Scientist: A tyrosine stands out on one helix of our target, a DinB superfamily protein from Chthonomonas.

The target sequence is: MRVQDYVAEHTRAIAESLAHFVRTTAPDKLNWRVPVSDGVTTRSVLDLVAECVAVNYSFASYLHGEPHDMEPPVFQEAEPALQALLESADALAKSIESLSDADLEREYERRNARIPGHRFILMGYRNMAYHAGQVNFIQTLYGDTEFHVPPNWR

Our 69-residue minibinder starts as: SVEELLEKVLEKAKKRGFNDPKSFLIFFIFAYKTGNYDFLKAFGVDEDDLKDLEDLVRLMRKYLEEKEN

This is the structural model for those sequences.
Amino acid sequence: MRVQDYVAEHTRAIAESLAHFVRTTAPDKLNWRVPVSDGVTTRSVLDLVAECVAVNYSFASYLHGEPHDMEPPVFQEAEPALQALLESADALAKSIESLSDADLEREYERRNARIPGHRFILMGYRNMAYHAGQVNFIQTLYGDTEFHVPPNWR
Amino acid sequence: SVEELLEKVLEKAKKRGFNDPKSFLIFFIFAYKTGNYDFLKAFGVDEDDLKDLEDLVRLMRKYLEEKEN
């Protein structure tokens, strides 16, 4: 199995896991911004999905030599957000699958960092995994202590 | 028309939360160049529209190169 195929597979899989946590979030909590210290704005579940969508498309564009950092979309409803999440993860996964072994050894420059390709391809996966944990934690904060184990973790 | 197809694509993008049309079109062109037709179809390019894709992308590039006039 090529490294590209392995990382692409897990990029798609973690998007499905994140989608599961979004689907198990109470509908009236999808746009809930957890109240914290005065003057601090938190991100809702749908804000976190929008971040993942923008990151997935952004890294895909870098991998194909047309780098652009996407502005996060704004989602009001779960269904458009979930569709965009899965589509963006698939786009990134396809970009990773298209890379040669030489592409894994070159450097990609983003926001004044030079990152080798074999690390750069992990960034979408890492971001989605990080935010999946945040979504599950938001569920706990409104009283839902169910783990909501994603089906693809079994 | 190709202009009507561009309007349809941008309208679908906006309804899905992509409020920056220039940023979105960069990714649309990228999807075209990499053969990601599932992406294109998700944003309103039907099988009947595929024959017009090259002209659509040319129009999108002109939109992205927008100059003051």
């Amino acid at each position: 199995m090529r490294v590209q195929d392995y990382v692409a597979e897990h990029t798609r899989a973690i998007a499905e896991s994140l989608a599961h946590f979004v689907r198990t979030t109470a509908p009236d909590k999808l746009n809930w911004r957890v109240p914290v210290s005065d003057g601090v704005t938190t991100r809702s579940v749908l804000d976190l999905v929008a971040e993942c969508v923008a990151v997935n498309y952004s890294f895909a564009s870098y991998l194909h030599g047309e780098p652009h950092d996407m502005e996060p979309p704004v989602f009001q409803e779960a269904e458009p957000a979930l569709q965009a999440l899965l589509e963006s993860a698939d786009a990134l996964a396809k970009s990773i699958e298209s890379l040669s072994d030489a592409d894994l050894e070159r450097e990609y420059e983003r926001r004044n960092a030079r990152i080798p390709g074999h690390r750069f391809i992990l960034m979408g996966y890492r971001n989605m995994a990080y935010h999946a944990g945040q979504v599950n934690f938001i569920q706990t904060l409104y009283g839902d202590t169910e783990f909501h184990v994603p089906p693809n973790w079994r | 028309s190709v202009e009507e197809l561009l309007e349809k694509v941008l309208e679908k993008a906006k309804k899905r939360g992509f409020n920056d049309p220039k940023s979105f079109l960069i990714f649309f062109i990228f999807a075209y160049k990499t053969g990601n037709y599932d992406f294109l179809k998700a944003f309103g390019v039907d099988e009947d529209d595929l024959k017009d894709l090259e002209d659509l992308v040319r129009l999108m590039r002109k939109y992205l190169e927008e100059k003051e006039n």

Colleague: That tyrosine is the target's Y57. All structures and outcomes here are computed predictions, untested by experiment. Each candidate carries replacements in the binder and is compared with the parent sequence, the best so far.

Scientist: What does T34H, in helix 2, do?

Colleague: It gives a large predicted gain and becomes the parent sequence. The starting design has no reliable placement, whereas H34 now rests against the target's H64. A ring probably offers that histidine more surface than threonine can.

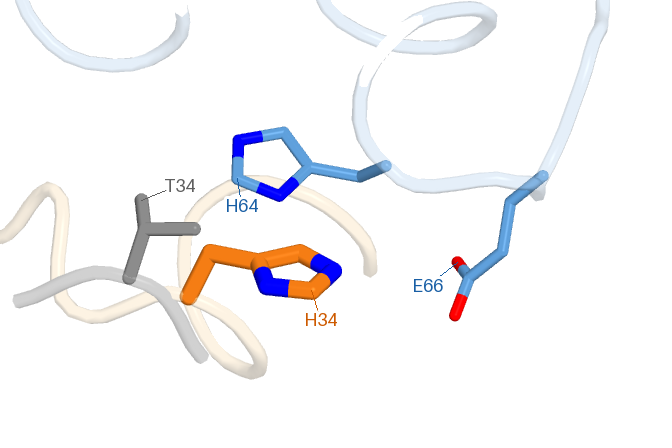
T34H near target H64 and E66, with the old side chain gray, the new one orange and target residues blue. Throughout, dashed lines are the polar contacts of just the one model drawn; the text counts only contacts that most of the models share.

Scientist: And N19V+F30Y+H34Y+F39N?

Colleague: Predicted binding is sharply reduced, and the model cannot place the binder. In the parent sequence, loop residue N19 grazes target V74, F30 and H34 share target H64, and F39 in helix 3 meets Y57. Altering three contacting rings may be too much, though no replacement is isolated.

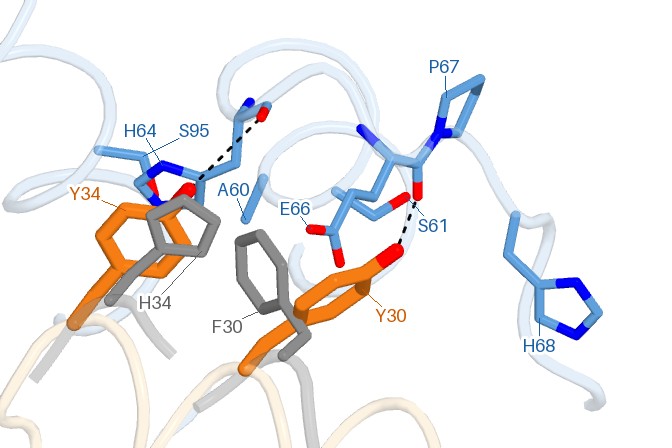
F30Y and H34Y by target A60, S61, H64 and E66.

Scientist: How about R16Q+D20V+I26A+A42S?

Colleague: Another large predicted loss, with no dependable pose. R16, in helix 1, normally forms a salt bridge with target E87, which neutral glutamine cannot do. That is one suspect, but D20, I26 and A42 also touch the target, at E71, H68 and, faintly, E87.

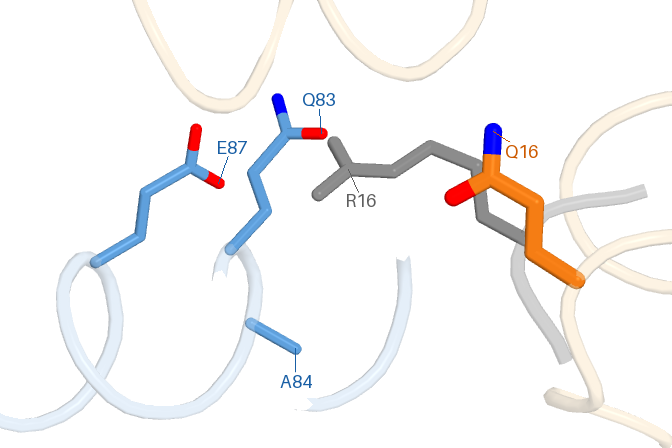
R16Q beside target Q83, A84 and E87.

Scientist: What about N36D, in the loop after helix 2?

Colleague: The modelled interface deteriorates badly. N36 brushes target A91 and K94, while D36 finds no lasting partner, and the binder's F27 leaves target D69. An unpaired charge may be costly in this setting.

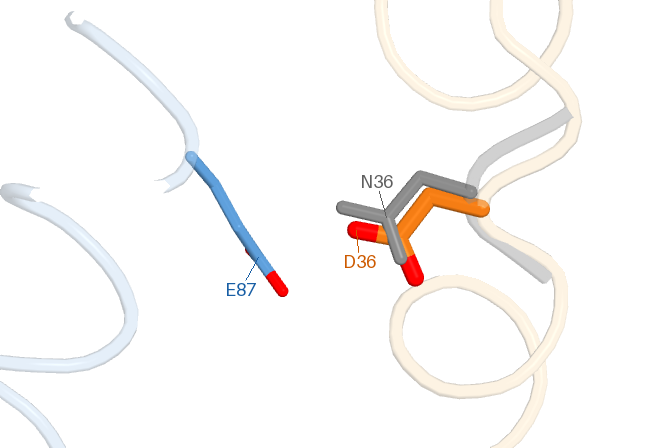
N36D near target E87, with the old binder laid onto the new pose.

Scientist: F27Y adds a hydroxyl in helix 2. What follows?

Colleague: It is a far poorer predicted binder. The ring keeps target Y57, H68 and M70 but loses S58 and D69, while the binder's F30 and H34 gain E66. That exchange hardly explains the drop; perhaps the polar tip suits this enclosed spot poorly.

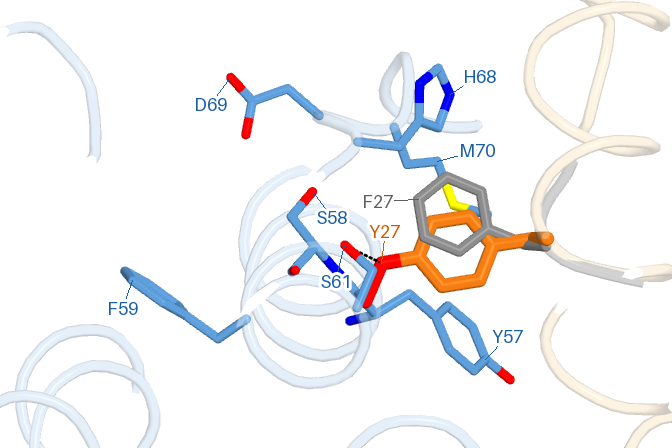
F27Y among target Y57, S58, H68, D69 and M70.

Scientist: And F18D+N19F+F27L?

Colleague: Predicted binding falls steeply, and no clear pose remains. F18, in the first loop, ordinarily lies against target V53, M70 and P73. Removing both it and the F27 ring plausibly strips away much of the hydrophobic contact, though N19F could contribute.

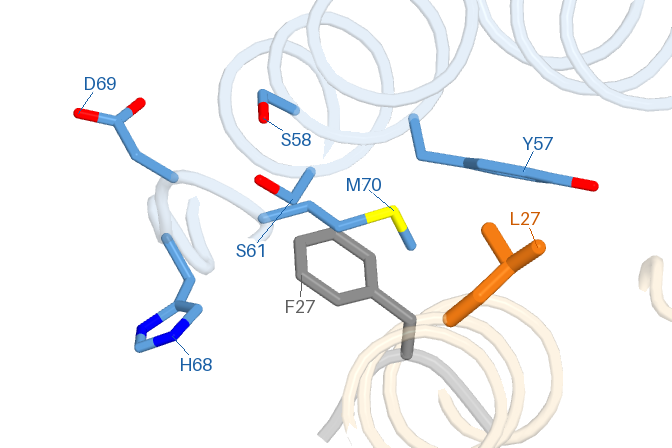
F27L near target Y57, H68 and M70, with the variant laid onto the earlier pose.

Scientist: What does F18Y do?

Colleague: Predicted binding is essentially unchanged, so the parent sequence stays. Tyrosine covers the same V53, M70 and P73 patch, and the binder's R16 adds target Q83. This position apparently has room for a hydroxyl.

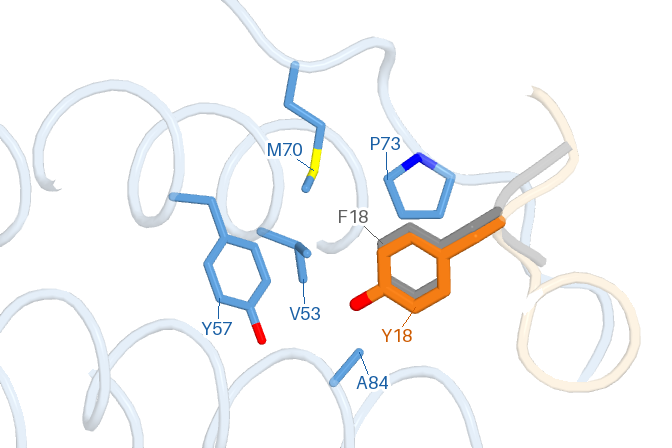
F18Y with target V53, Y57, M70 and P73.

Scientist: How does I26A+D49E+R61K fare?

Colleague: It is a better predicted binder and becomes the parent sequence. A26, in helix 2, still touches target H68, while the helix 4 positions, 49 and 61, have no regular partner before or after. The binder's F18 gains Y57, S23 gains M70 and F30 gains E66, though F27 loses S58 and D69. The smaller alanine may let the helix resettle, but the credit cannot be divided.

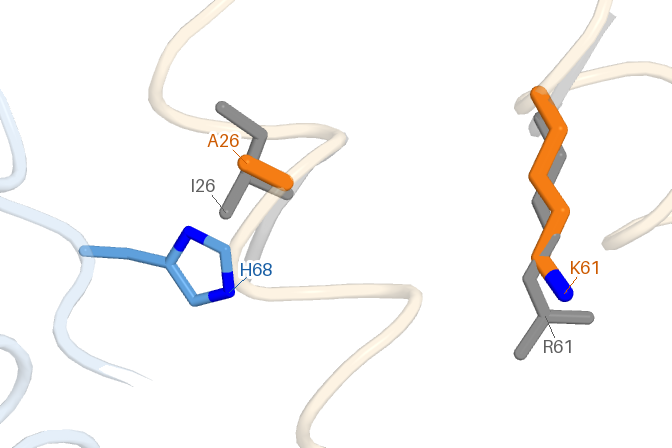
I26A and R61K, shown with target H68.

Scientist: And F30H, in helix 2?

Colleague: That brings a large predicted loss. F30 spans target A60, S61, H64, E66 and H68, whereas H30 keeps only S61 and H64. The binder's H34 moves its hydrogen bond from E66 to H64, and S23 loses packing against M70 and E71. Here the smaller, more polar ring seems not to make up for the surface it gives away.

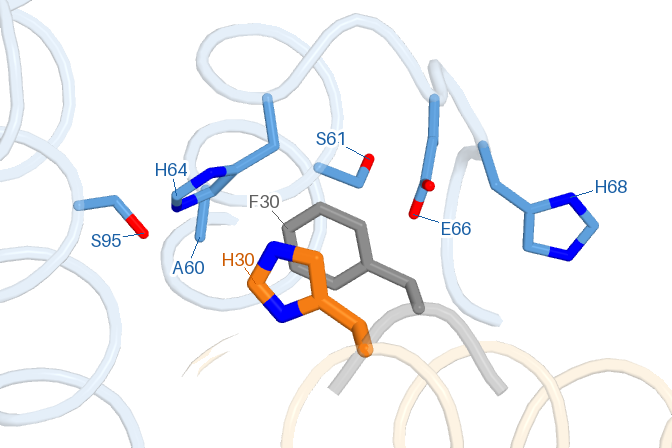
F30H among target A60, S61, H64, E66 and H68.

Scientist: What about F18D alone?

Colleague: The modelled interface deteriorates severely, leaving no trustworthy pose. A short, charged side chain replaces the ring lying on target V53, Y57, M70 and P73. Since tyrosine is tolerated, the patch probably needs a broad nonpolar face.

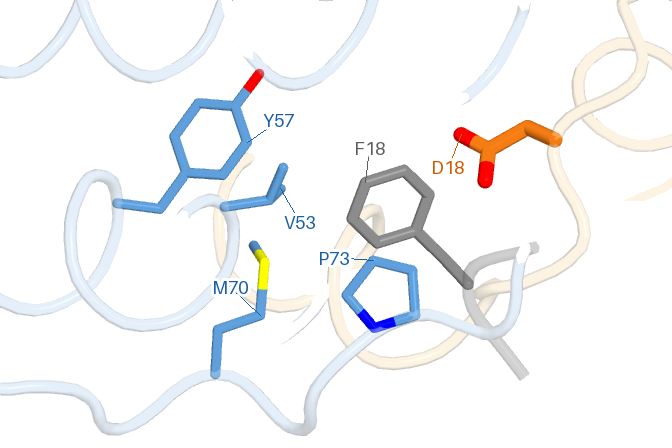
F18D by target V53, Y57, M70 and P73, with the variant laid onto the earlier pose.

Scientist: And A26I+F30H+H34I+K61E?

Colleague: Predicted binding is greatly reduced. I26 retains target H68 and binder position 61 stays unengaged, but H30 only skims target H64, and I34 leaves H64 and E66 to brush K94 and S95. The binder's S23 also loses its hydrogen bond to the E71 backbone. A new bond from N36 to K94 apparently cannot compensate.

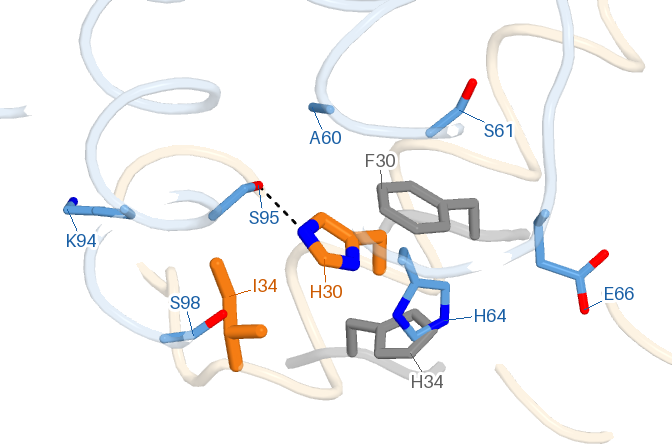
F30H and H34I with target H64, E66, K94 and S95.

Scientist: What comes of K22P+A26I+H34S+E65K?

Colleague: A much poorer predicted binder, with no settled placement. Serine removes the ring that meets target H64 and E66. Binder residues K22 and E65 have no regular partners, but proline could disturb the start of helix 2, so the cause is uncertain.

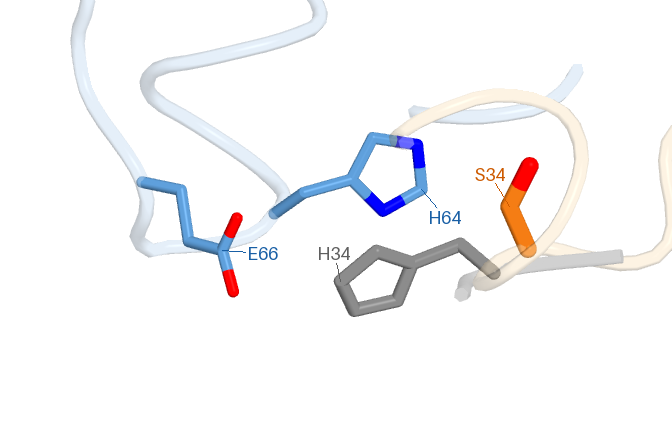
H34S beside target H64 and E66.

Scientist: And F18L+F27W+A42G?

Colleague: The predicted loss is large, and the pose is again unresolved. Leucine offers the target's V53 patch less surface, tryptophan may crowd the space by Y57, A60 and M70, and glycine may loosen helix 3. Any of these could matter.

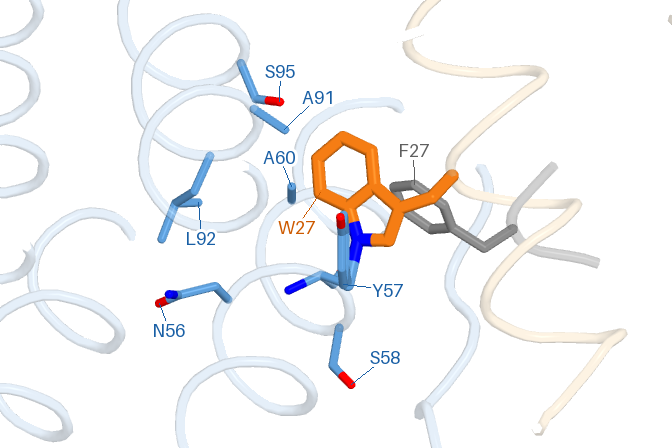
F27W near target Y57, S58 and A60.

Scientist: How about F18I+N19H+N36E, all in loops?

Colleague: The modelled interface deteriorates markedly. The binder shifts, and I18 keeps only target M70 from the patch F18 covers. H19 grazes E71 in place of V74, and E36 touches A91 but sits near the target's D90, a possible repulsion. The binder's hydrogen bonds to E66 and the E71 backbone disappear too.

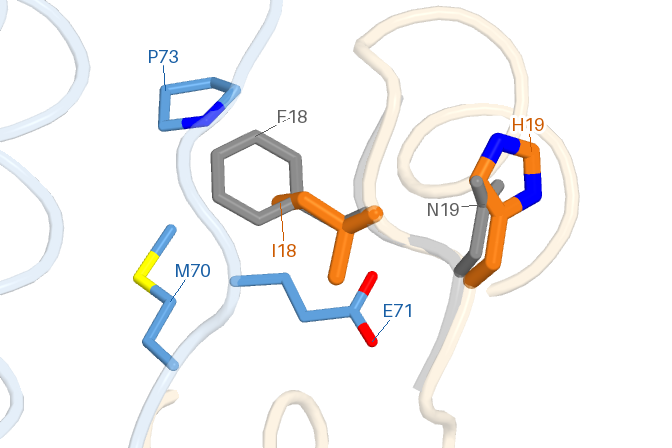
F18I and N19H by target M70, E71 and P73, with the old binder laid onto the new pose.

Scientist: What does L25I+A26I+F30H+N36D give?

Colleague: Predicted binding is improved, making this the parent sequence. H30 lies against target S61, H64 and E66 and hydrogen-bonds to H64, while D36 forms a salt bridge with K94. I26 still meets H68, position 25 has no regular partner, and F27 regains S58 and D69. F30H and N36D each fare badly alone in earlier parent sequences, so these polar residues probably help only when their surroundings line up their partners.

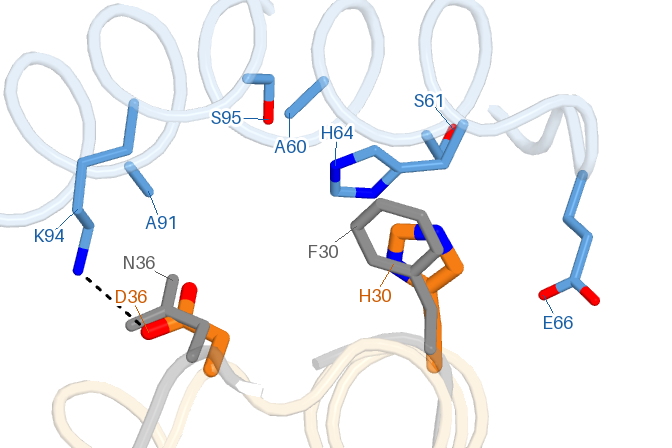
F30H and N36D with target S61, H64, E66 and K94.

Scientist: And R16Q+F18Y+H34A?

Colleague: That is a far poorer predicted binder. Q16 gives up the salt bridge with target E87, A34 scarcely reaches H64, and H30 trades its H64 bond for one to the E66 backbone. Y18 keeps its patch and is harmless alone in an earlier parent sequence, so the other replacements are likelier causes.

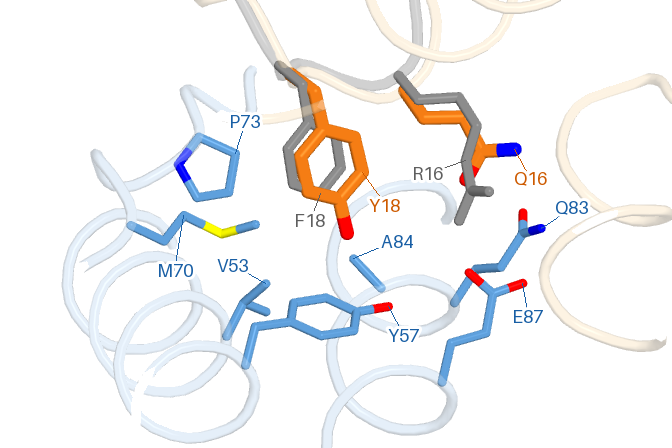
F18Y and R16Q with target V53, M70, P73 and E87.

Scientist: What about D20L+S23V+F43I?

Colleague: Predicted binding drops heavily, with no reliable pose. Leucine removes loop residue D20's like-charge pairing with target E71, but valine lacks the hydroxyl with which S23, in helix 2, can bond to that residue's backbone. F43, in helix 3, has no steady partner, though it might support the fold. Their effects cannot be separated.

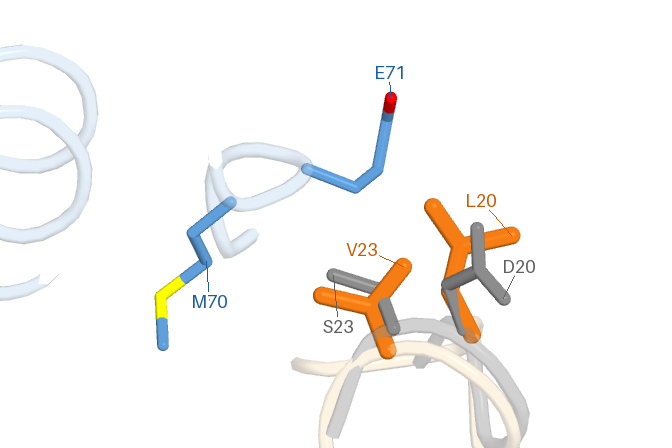
S23V and D20L by target M70 and E71, with the variant laid onto the earlier pose.

Scientist: Which design is best overall?

Colleague: The one built through T34H, then I26A+D49E+R61K, then L25I+A26I+F30H+N36D, which restores I26. It is a far better predicted binder than the start, with a confidently modelled interface.

Its sequence is: SVEELLEKVLEKAKKRGFNDPKSFIIFFIHAYKHGDYDFLKAFGVDEDELKDLEDLVRLMKKYLEEKEN

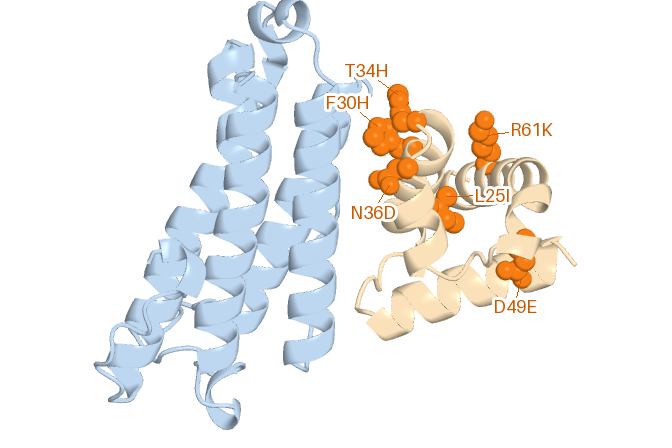
The final complex, with the target pale blue, the binder pale orange and side chains that differ from the start as orange spheres.

Scientist: So what does this target want from a binder?

Colleague: The predictions favor an aromatic core: phenylalanine or tyrosine at binder position 18 over target V53, M70 and P73, phenylalanine at 27 between Y57 and M70, and F39 against Y57. They favor histidine at 34 against target H64, and at 30 either phenylalanine or a histidine placed to hydrogen-bond with H64. Position 26 accepts alanine or isoleucine beside H68.

Around that core, the best model pairs binder R16 with target E87, K33 with E66, and D36 and D38 with K94, while G17 and S23 bond to the backbone of V74 and E71. These contacts are mostly not tested singly. The predictions argue against aspartate at 18, tyrosine at 27 and, less directly, losing the ring at 34. They also disfavor an acid at 36 that cannot reach the target's K94.